Nanobody substitutions against a Mesorhizobium tetracyclin repressor-like domain

The nanobody covers a loop, a neighboring helix and the chain's last residue on a tetracyclin repressor-like C-terminal domain-containing protein from an unclassified Mesorhizobium. All structures and binding outcomes here are predicted, not measured.

Target: MELARINRSNSYSSAAWSRAIESCIKEAQVDGSIRKDIHPQTIASFLLNAWEGTVMRGKVDKDRTAFAAFEKVVFTTLS

Starting nanobody: QVQLVESGGGLVQAGGSLRLSCAASGSISSINRRGWYRQAPGKQRELVATINTKGYIDYADSVKGRFTISRDNAKNTVYLQMNSLKPEDTAVYYCRHISYGFSGISDYWGQGTQVTVSS

In silico complex, binder last:
Amino acid sequence: MELARINRSNSYSSAAWSRAIESCIKEAQVDGSIRKDIHPQTIASFLLNAWEGTVMRGKVDKDRTAFAAFEKVVFTTLS
Amino acid sequence: QVQLVESGGGLVQAGGSLRLSCAASGSISSINRRGWYRQAPGKQRELVATINTKGYIDYADSVKGRFTISRDNAKNTVYLQMNSLKPEDTAVYYCRHISYGFSGISDYWGQGTQVTVSS
Repeated sequence: MELARINRSNSYSSAAWSRAIESCIKEAQVDGSIRKDIHPQTIASFLLNAWEGTVMRGKVDKDRTAFAAFEKVVFTTLS
Repeated sequence: QVQLVESGGGLVQAGGSLRLSCAASGSISSINRRGWYRQAPGKQRELVATINTKGYIDYADSVKGRFTISRDNAKNTVYLQMNSLKPEDTAVYYCRHISYGFSGISDYWGQGTQVTVSS
């Protein structure tokens, strides 16, 4: 019961975050701030998943290495 | 920290060609995107073409097949070859440079170069 409630809550929160990120990506693509050749939904899904993994790794390693890697990969991919 | 110098604008008859150049100097990050935007009188600035450091290119639909963007990394210069020019291409063309760095994203604009296409 607790896991099902948590999973459903995480699903709604993840979907809301994914749509918000997607909207920001669309605006940046229109503005020309990031590349247009990757679908916004794909970028949003990647960013959400990668960020969650970055936060988890940061808690385990207790340093900023994962956050630096996230930033570099994101800028390399989306520029 | 980044300075942009545009050149190559001018007056040309419809069907003609021009080549714009945008030379960048200063602290150029290894991850960046450069592009051309244009603004006609009474209109909002619009994207024309962009290119990143890995060579990924995007064009506005209105210029596809007529304009070609390229870059020379050794000279830190981006070019826009404009062929089959139309009167509706008349605008001030601005070079934009976007740096992606550890402290975030920095945005730089040139002063613009006039392109006038006569019918």

Numbering is sequential along each chain. At the start, the nanobody meets the target loop from Asp31 to Lys36, helical Phe75 and Thr76, and terminal Ser79. Substitutions are always in the nanobody, and each mutant is compared with the baseline, the best design so far.

1. N52Q lengthens CDR2's Asn52, which rests on target Ser79 and hydrogen-bonds to its backbone, while F102N replaces a CDR3 ring grazing target Glu71. Computed binding goes down. The mutant has no reliable pose, so neither substitution can be singled out.

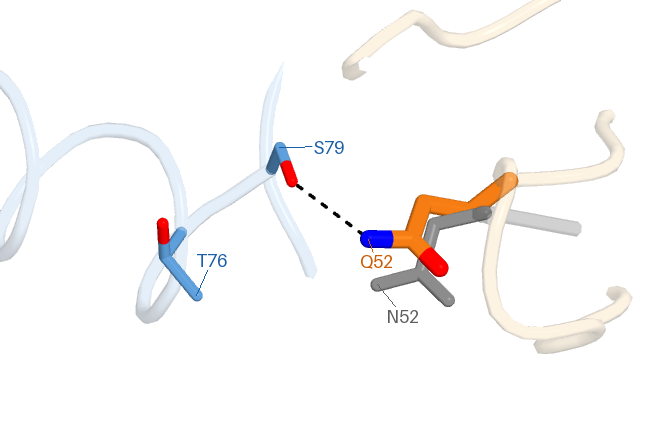
N52Q near target Thr76 and Ser79, with the old side chain gray, the new one orange and target residues blue. Dashes in these pictures mark polar contacts in a single prediction; only those that persist from model to model count as bonds in the text.

2. G104W and D107S change two CDR3 residues that lack steady target contacts. The mutant outperforms in silico and becomes the baseline. Trp104 packs against target Glu71 and Phe75 and hydrogen-bonds to Glu71, while Ser107 makes no steady contact. Nanobody Arg96 gains a hydrogen bond to target Ser33. The large indole probably helps by covering helix surface that glycine cannot reach.

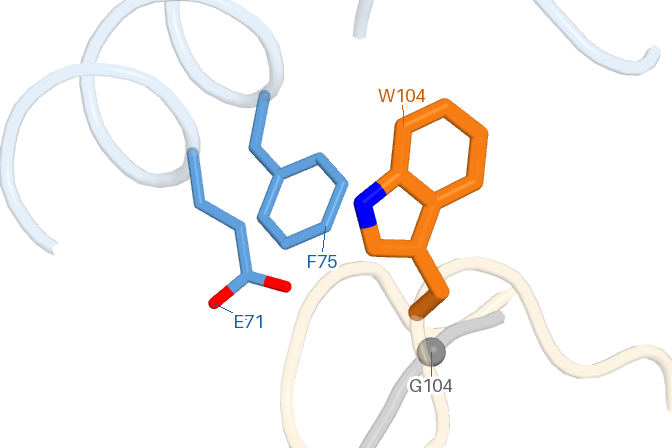
G104W beside target Glu71 and Phe75.

3. I31Y enlarges a CDR1 residue lying on target Phe75, and W104S removes the indole from target Glu71 and Phe75. The pair is computed to be unfavorable. Tyr31 reaches target Phe75 and Thr76, and nanobody Phe102 picks up Glu71, but Ser104 holds nothing steadily. Losing the indole is the likelier cause.

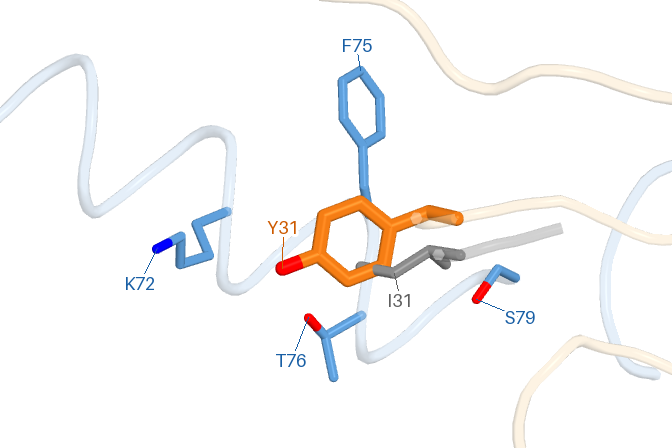
I31Y with target Lys72, Phe75, Thr76 and Ser79.

4. Y56L replaces a CDR2 ring resting on target Arg35, and F102L replaces one without a steady partner. Computed binding goes up, and both carry forward. Leu56 still packs on Arg35, while Leu102 has no stable contact. Nanobody Ile31 now meets target Thr76 and Trp104 meets target Met1, but these small shifts do not clearly explain the gain.

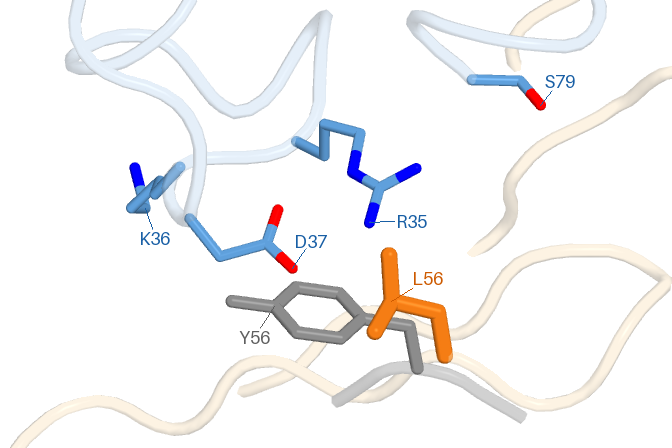
Y56L with target Arg35, Lys36, Asp37 and Ser79.

5. R96K alters the CDR3 arginine that forms a salt bridge with target Asp31 and hydrogen-bonds to its backbone and to Ser33. I105L changes a residue brushing target Met1, Ser33 and Ile34. The mutant underperforms in silico. Lys96 only skims Asp31 and Ser33, and Leu105 has no steady contact. Lysine keeps the charge but apparently cannot reproduce the guanidinium group's spread of hydrogen bonds.

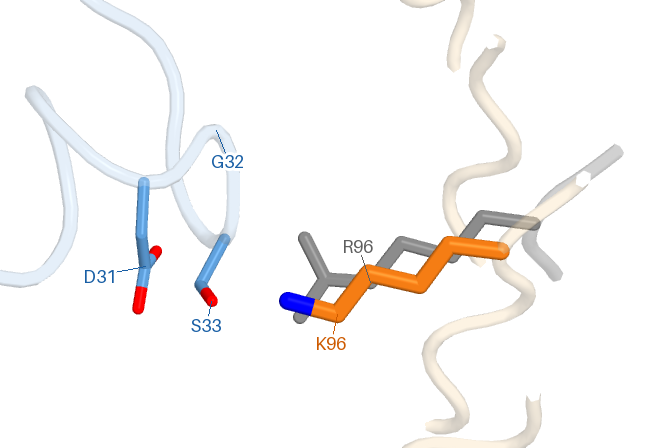
R96K at target Asp31, Gly32 and Ser33.

6. I98V shortens a CDR3 side chain packed against target Ser33, and I105L again changes the isoleucine brushing that loop. The pair is predicted to be harmless, with no gain, and the baseline stays. Val98 and Leu105 touch the loop only lightly. This tolerance of I105L points to R96K as the trouble in mutant 5.

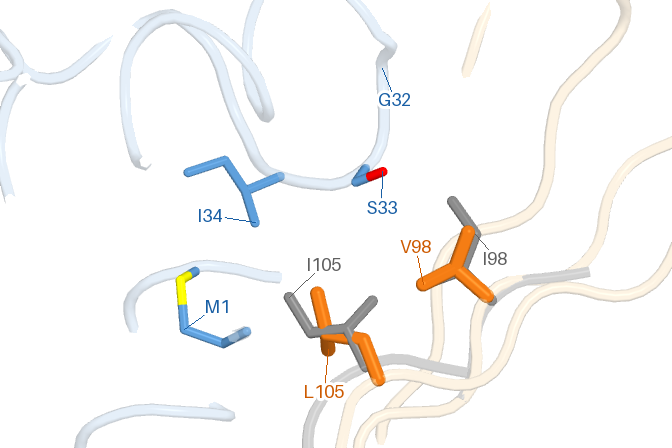
I105L and I98V near target Met1, Gly32, Ser33 and Ile34.

7. K54T replaces a CDR2 lysine grazing target Thr76, while R96K again swaps the arginine bonded to target Asp31 and Ser33. Computed binding goes down sharply. Thr54 has no steady partner, and Lys96 again fails to make the arginine's bonds, the probable main cost.

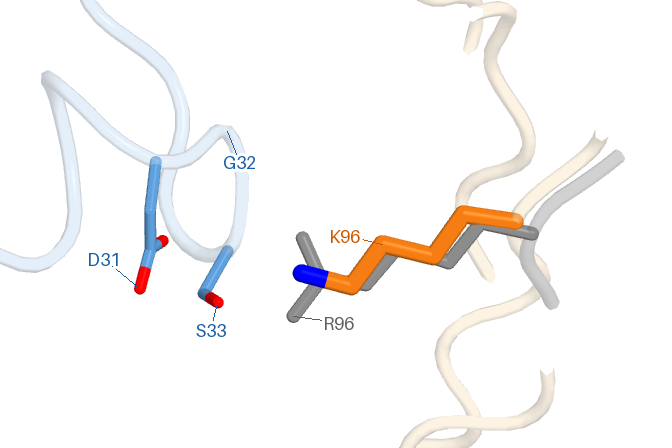
R96K beside target Asp31, Gly32 and Ser33.

8. R96S shortens that same partner of target Asp31 and Ser33, and G101S adds a side chain where CDR3 skims target Phe75. The combination is predicted to be very harmful. Ser96 loses hold of the loop, presumably being too short and uncharged. Nanobody Leu102 gains target Phe70 and Glu71, but Trp104 leaves Phe75, suggesting a shifted CDR3.

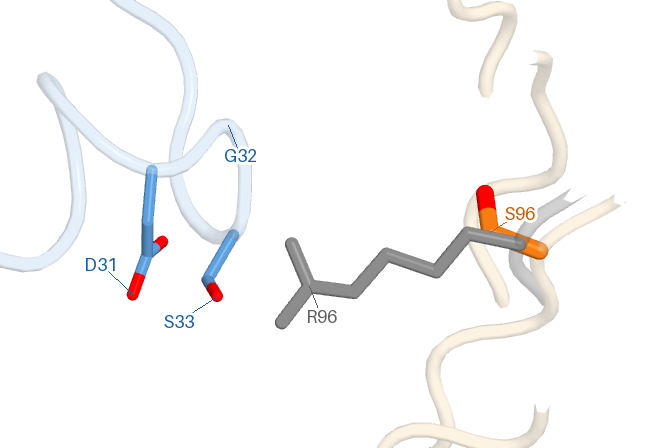
R96S with target Asp31, Gly32 and Ser33.

9. K54T and I98V are combined, changing the residues that graze target Thr76 and pack on target Ser33, respectively. The mutant outperforms in silico and is the new baseline. Thr54 has no steady contact and Val98 merely brushes Ser33, while nanobody Trp104 trades target Met1 and Leu3 for helical Ile25. Better seating of the indole may explain the gain, though neither substitution can be credited alone.

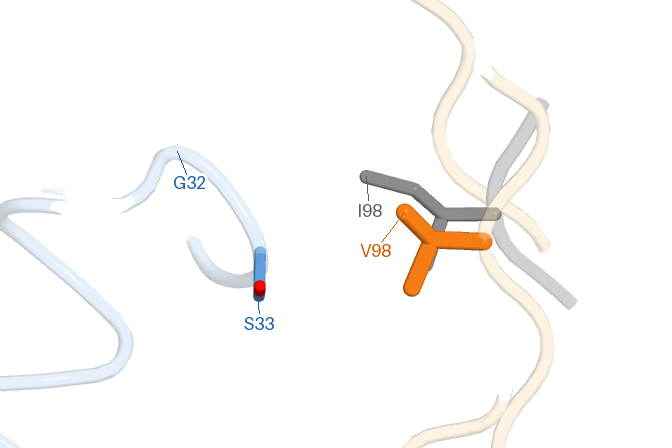
I98V near target Gly32 and Ser33.

10. R33Y replaces the CDR1 arginine hydrogen-bonded to target Ser79's backbone, and R96N replaces the one holding target Asp31 and Ser33. Together they are computed to be strongly unfavorable. No dependable pose emerges, plausibly because two polar anchors go at once.

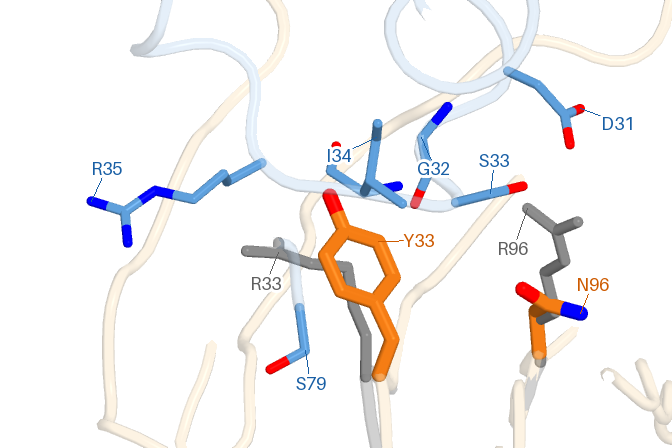
R33Y and R96N, laid onto the earlier design's pose, with target Asp31, Ser33, Arg35 and Ser79.

11. V98L enlarges the residue brushing target Ser33, and L102F restores a ring where leucine now packs on target Glu71. Computed binding goes down. Leu98 only skims target Gly32 and Ser33, Phe102 loses Glu71, and nanobody Trp104 loses target Ile25. The extra bulk may unsettle CDR3.

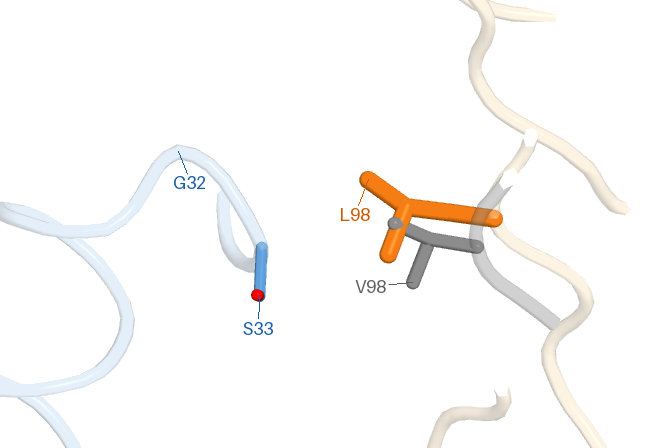
V98L beside target Gly32 and Ser33.

12. G101T and L102P change neighbors that respectively graze target Glu71 and Phe75 and pack on Glu71. The mutant underperforms badly in silico. Both new residues touch the helix only faintly, nanobody Arg96 loses its bond to target Ser33, and Trp104 exchanges target Ile25 for Val74. Threonine and proline restrict the backbone and probably reshape CDR3.

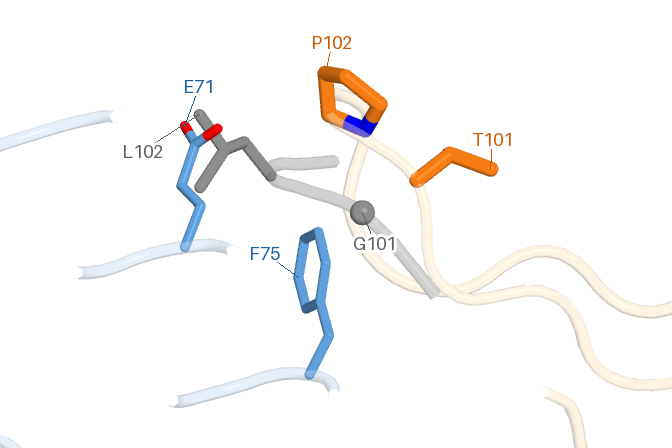
L102P and G101T near target Glu71 and Phe75, with the old binder laid onto the new pose.

13. T50I changes a CDR2 residue grazing target Gly32, and L56W enlarges the one on target Arg35. This is predicted to be very harmful. Ile50 still only grazes Gly32, and Trp56 spans target Arg35 and Asp37. However, nanobody Arg96 loses its salt bridge and Trp104 loses target Ile25, so the added bulk may displace more valuable contacts.

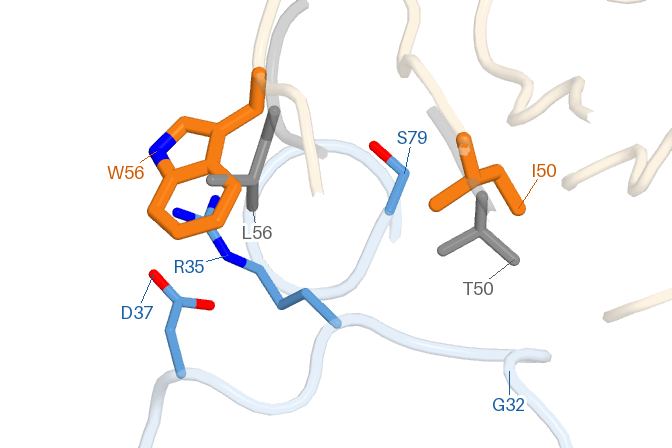
L56W and T50I with target Gly32, Arg35, Asp37 and Ser79.

14. V98T puts a hydroxyl on the residue brushing target Ser33, and G101I replaces the glycine skimming target Glu71 and Phe75. Computed binding goes down steeply. Both new side chains make only faint contact, while nanobody Trp104 leaves target Ile25 and Phe75 and Arg96 loses its Ser33 bond. Every mutant replacing Gly101 fares poorly, hinting that CDR3 needs its flexibility or small size, although each carries a second substitution.

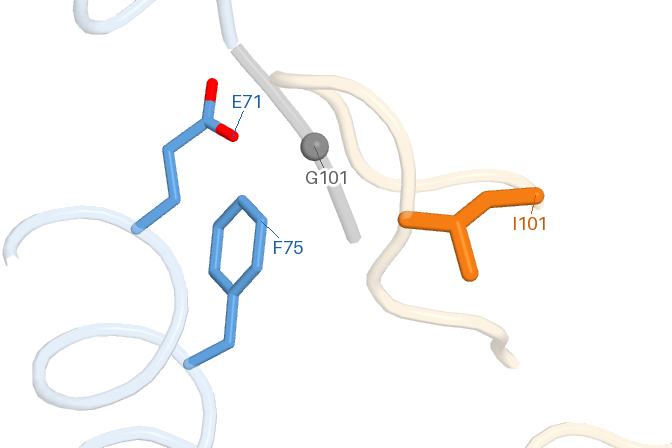
G101I beside target Glu71 and Phe75.

15. L56Y restores tyrosine against target Arg35, and W104G removes the indole packed on target Cys24, Ile25 and Phe75. The pair is computed to be unfavorable. Tyr56 adds target Asp37, but Gly104 merely brushes target Met1. As in mutant 3, uncovering the hydrophobic patch is the likely cost.

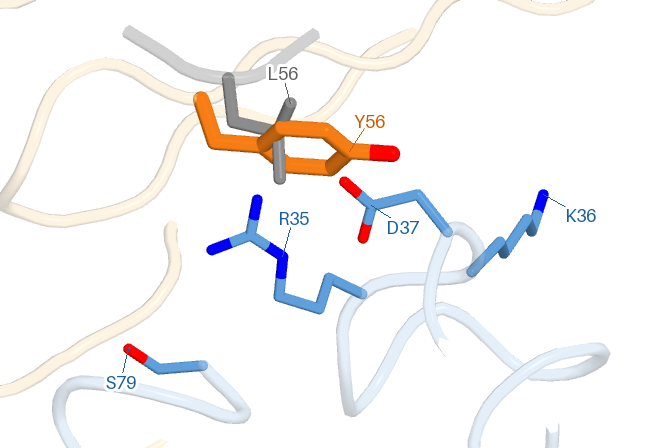
L56Y with target Arg35, Lys36, Asp37 and Ser79.

16. R96L replaces the arginine bonded to target Asp31 and Ser33, and I105P changes a residue now packed on Ser33. The mutant underperforms heavily in silico. It has no trustworthy pose. Leucine cannot supply the polar bonds, and proline may also distort CDR3.

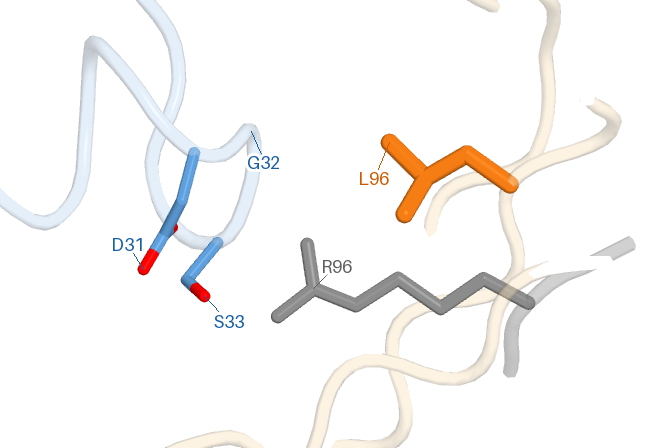
R96L at target Asp31, Gly32 and Ser33.

The best design is mutant 9, carrying K54T, Y56L, I98V, F102L, G104W and D107S. Its computed binding is far better than the starting nanobody's, with moderate confidence in the interface.

Final nanobody: QVQLVESGGGLVQAGGSLRLSCAASGSISSINRRGWYRQAPGKQRELVATINTTGLIDYADSVKGRFTISRDNAKNTVYLQMNSLKPEDTAVYYCRHVSYGLSWISSYWGQGTQVTVSS

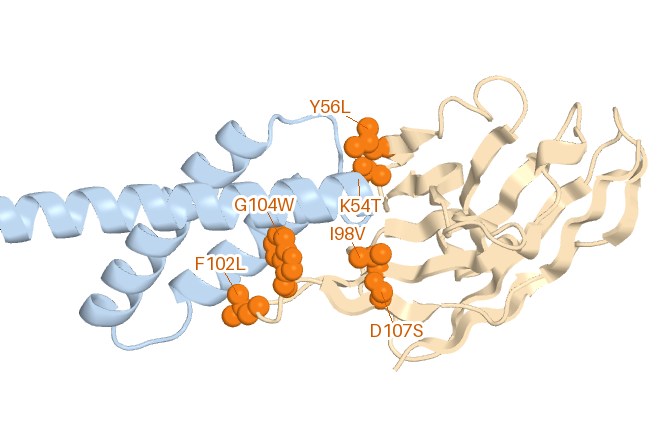
The final complex, with the target pale blue, the nanobody pale orange and side chains that differ from the start as orange spheres.

The predictions favor a binder that grips this target's loop with polar groups and covers the adjacent helices with a large aromatic. On the nanobody, that means arginine at 96 for target Asp31 and Ser33, where even lysine falls short, and tryptophan at 104 for target Cys24, Ile25 and Phe75. Leucine suits positions 56 and 102, against target Arg35 and Glu71, and compact valine suits 98.

The best design also keeps nanobody Arg33 and Asn52 bonded to target Ser79's backbone, and Ile31 and Ile105 packed on target Thr76 and Ser33, respectively. Nanobody Tyr37 bonds to target Asp31's backbone, Asp58 pairs with target Lys36, and Tyr100 links target Ser33 to Phe75 and Ser79, though these three are never varied. The predictions argue against replacing Arg96 or shrinking Trp104 and, less firmly because substitutions come in pairs, against a side chain at 101, prolines in CDR3 and extra bulk at 50 and 56.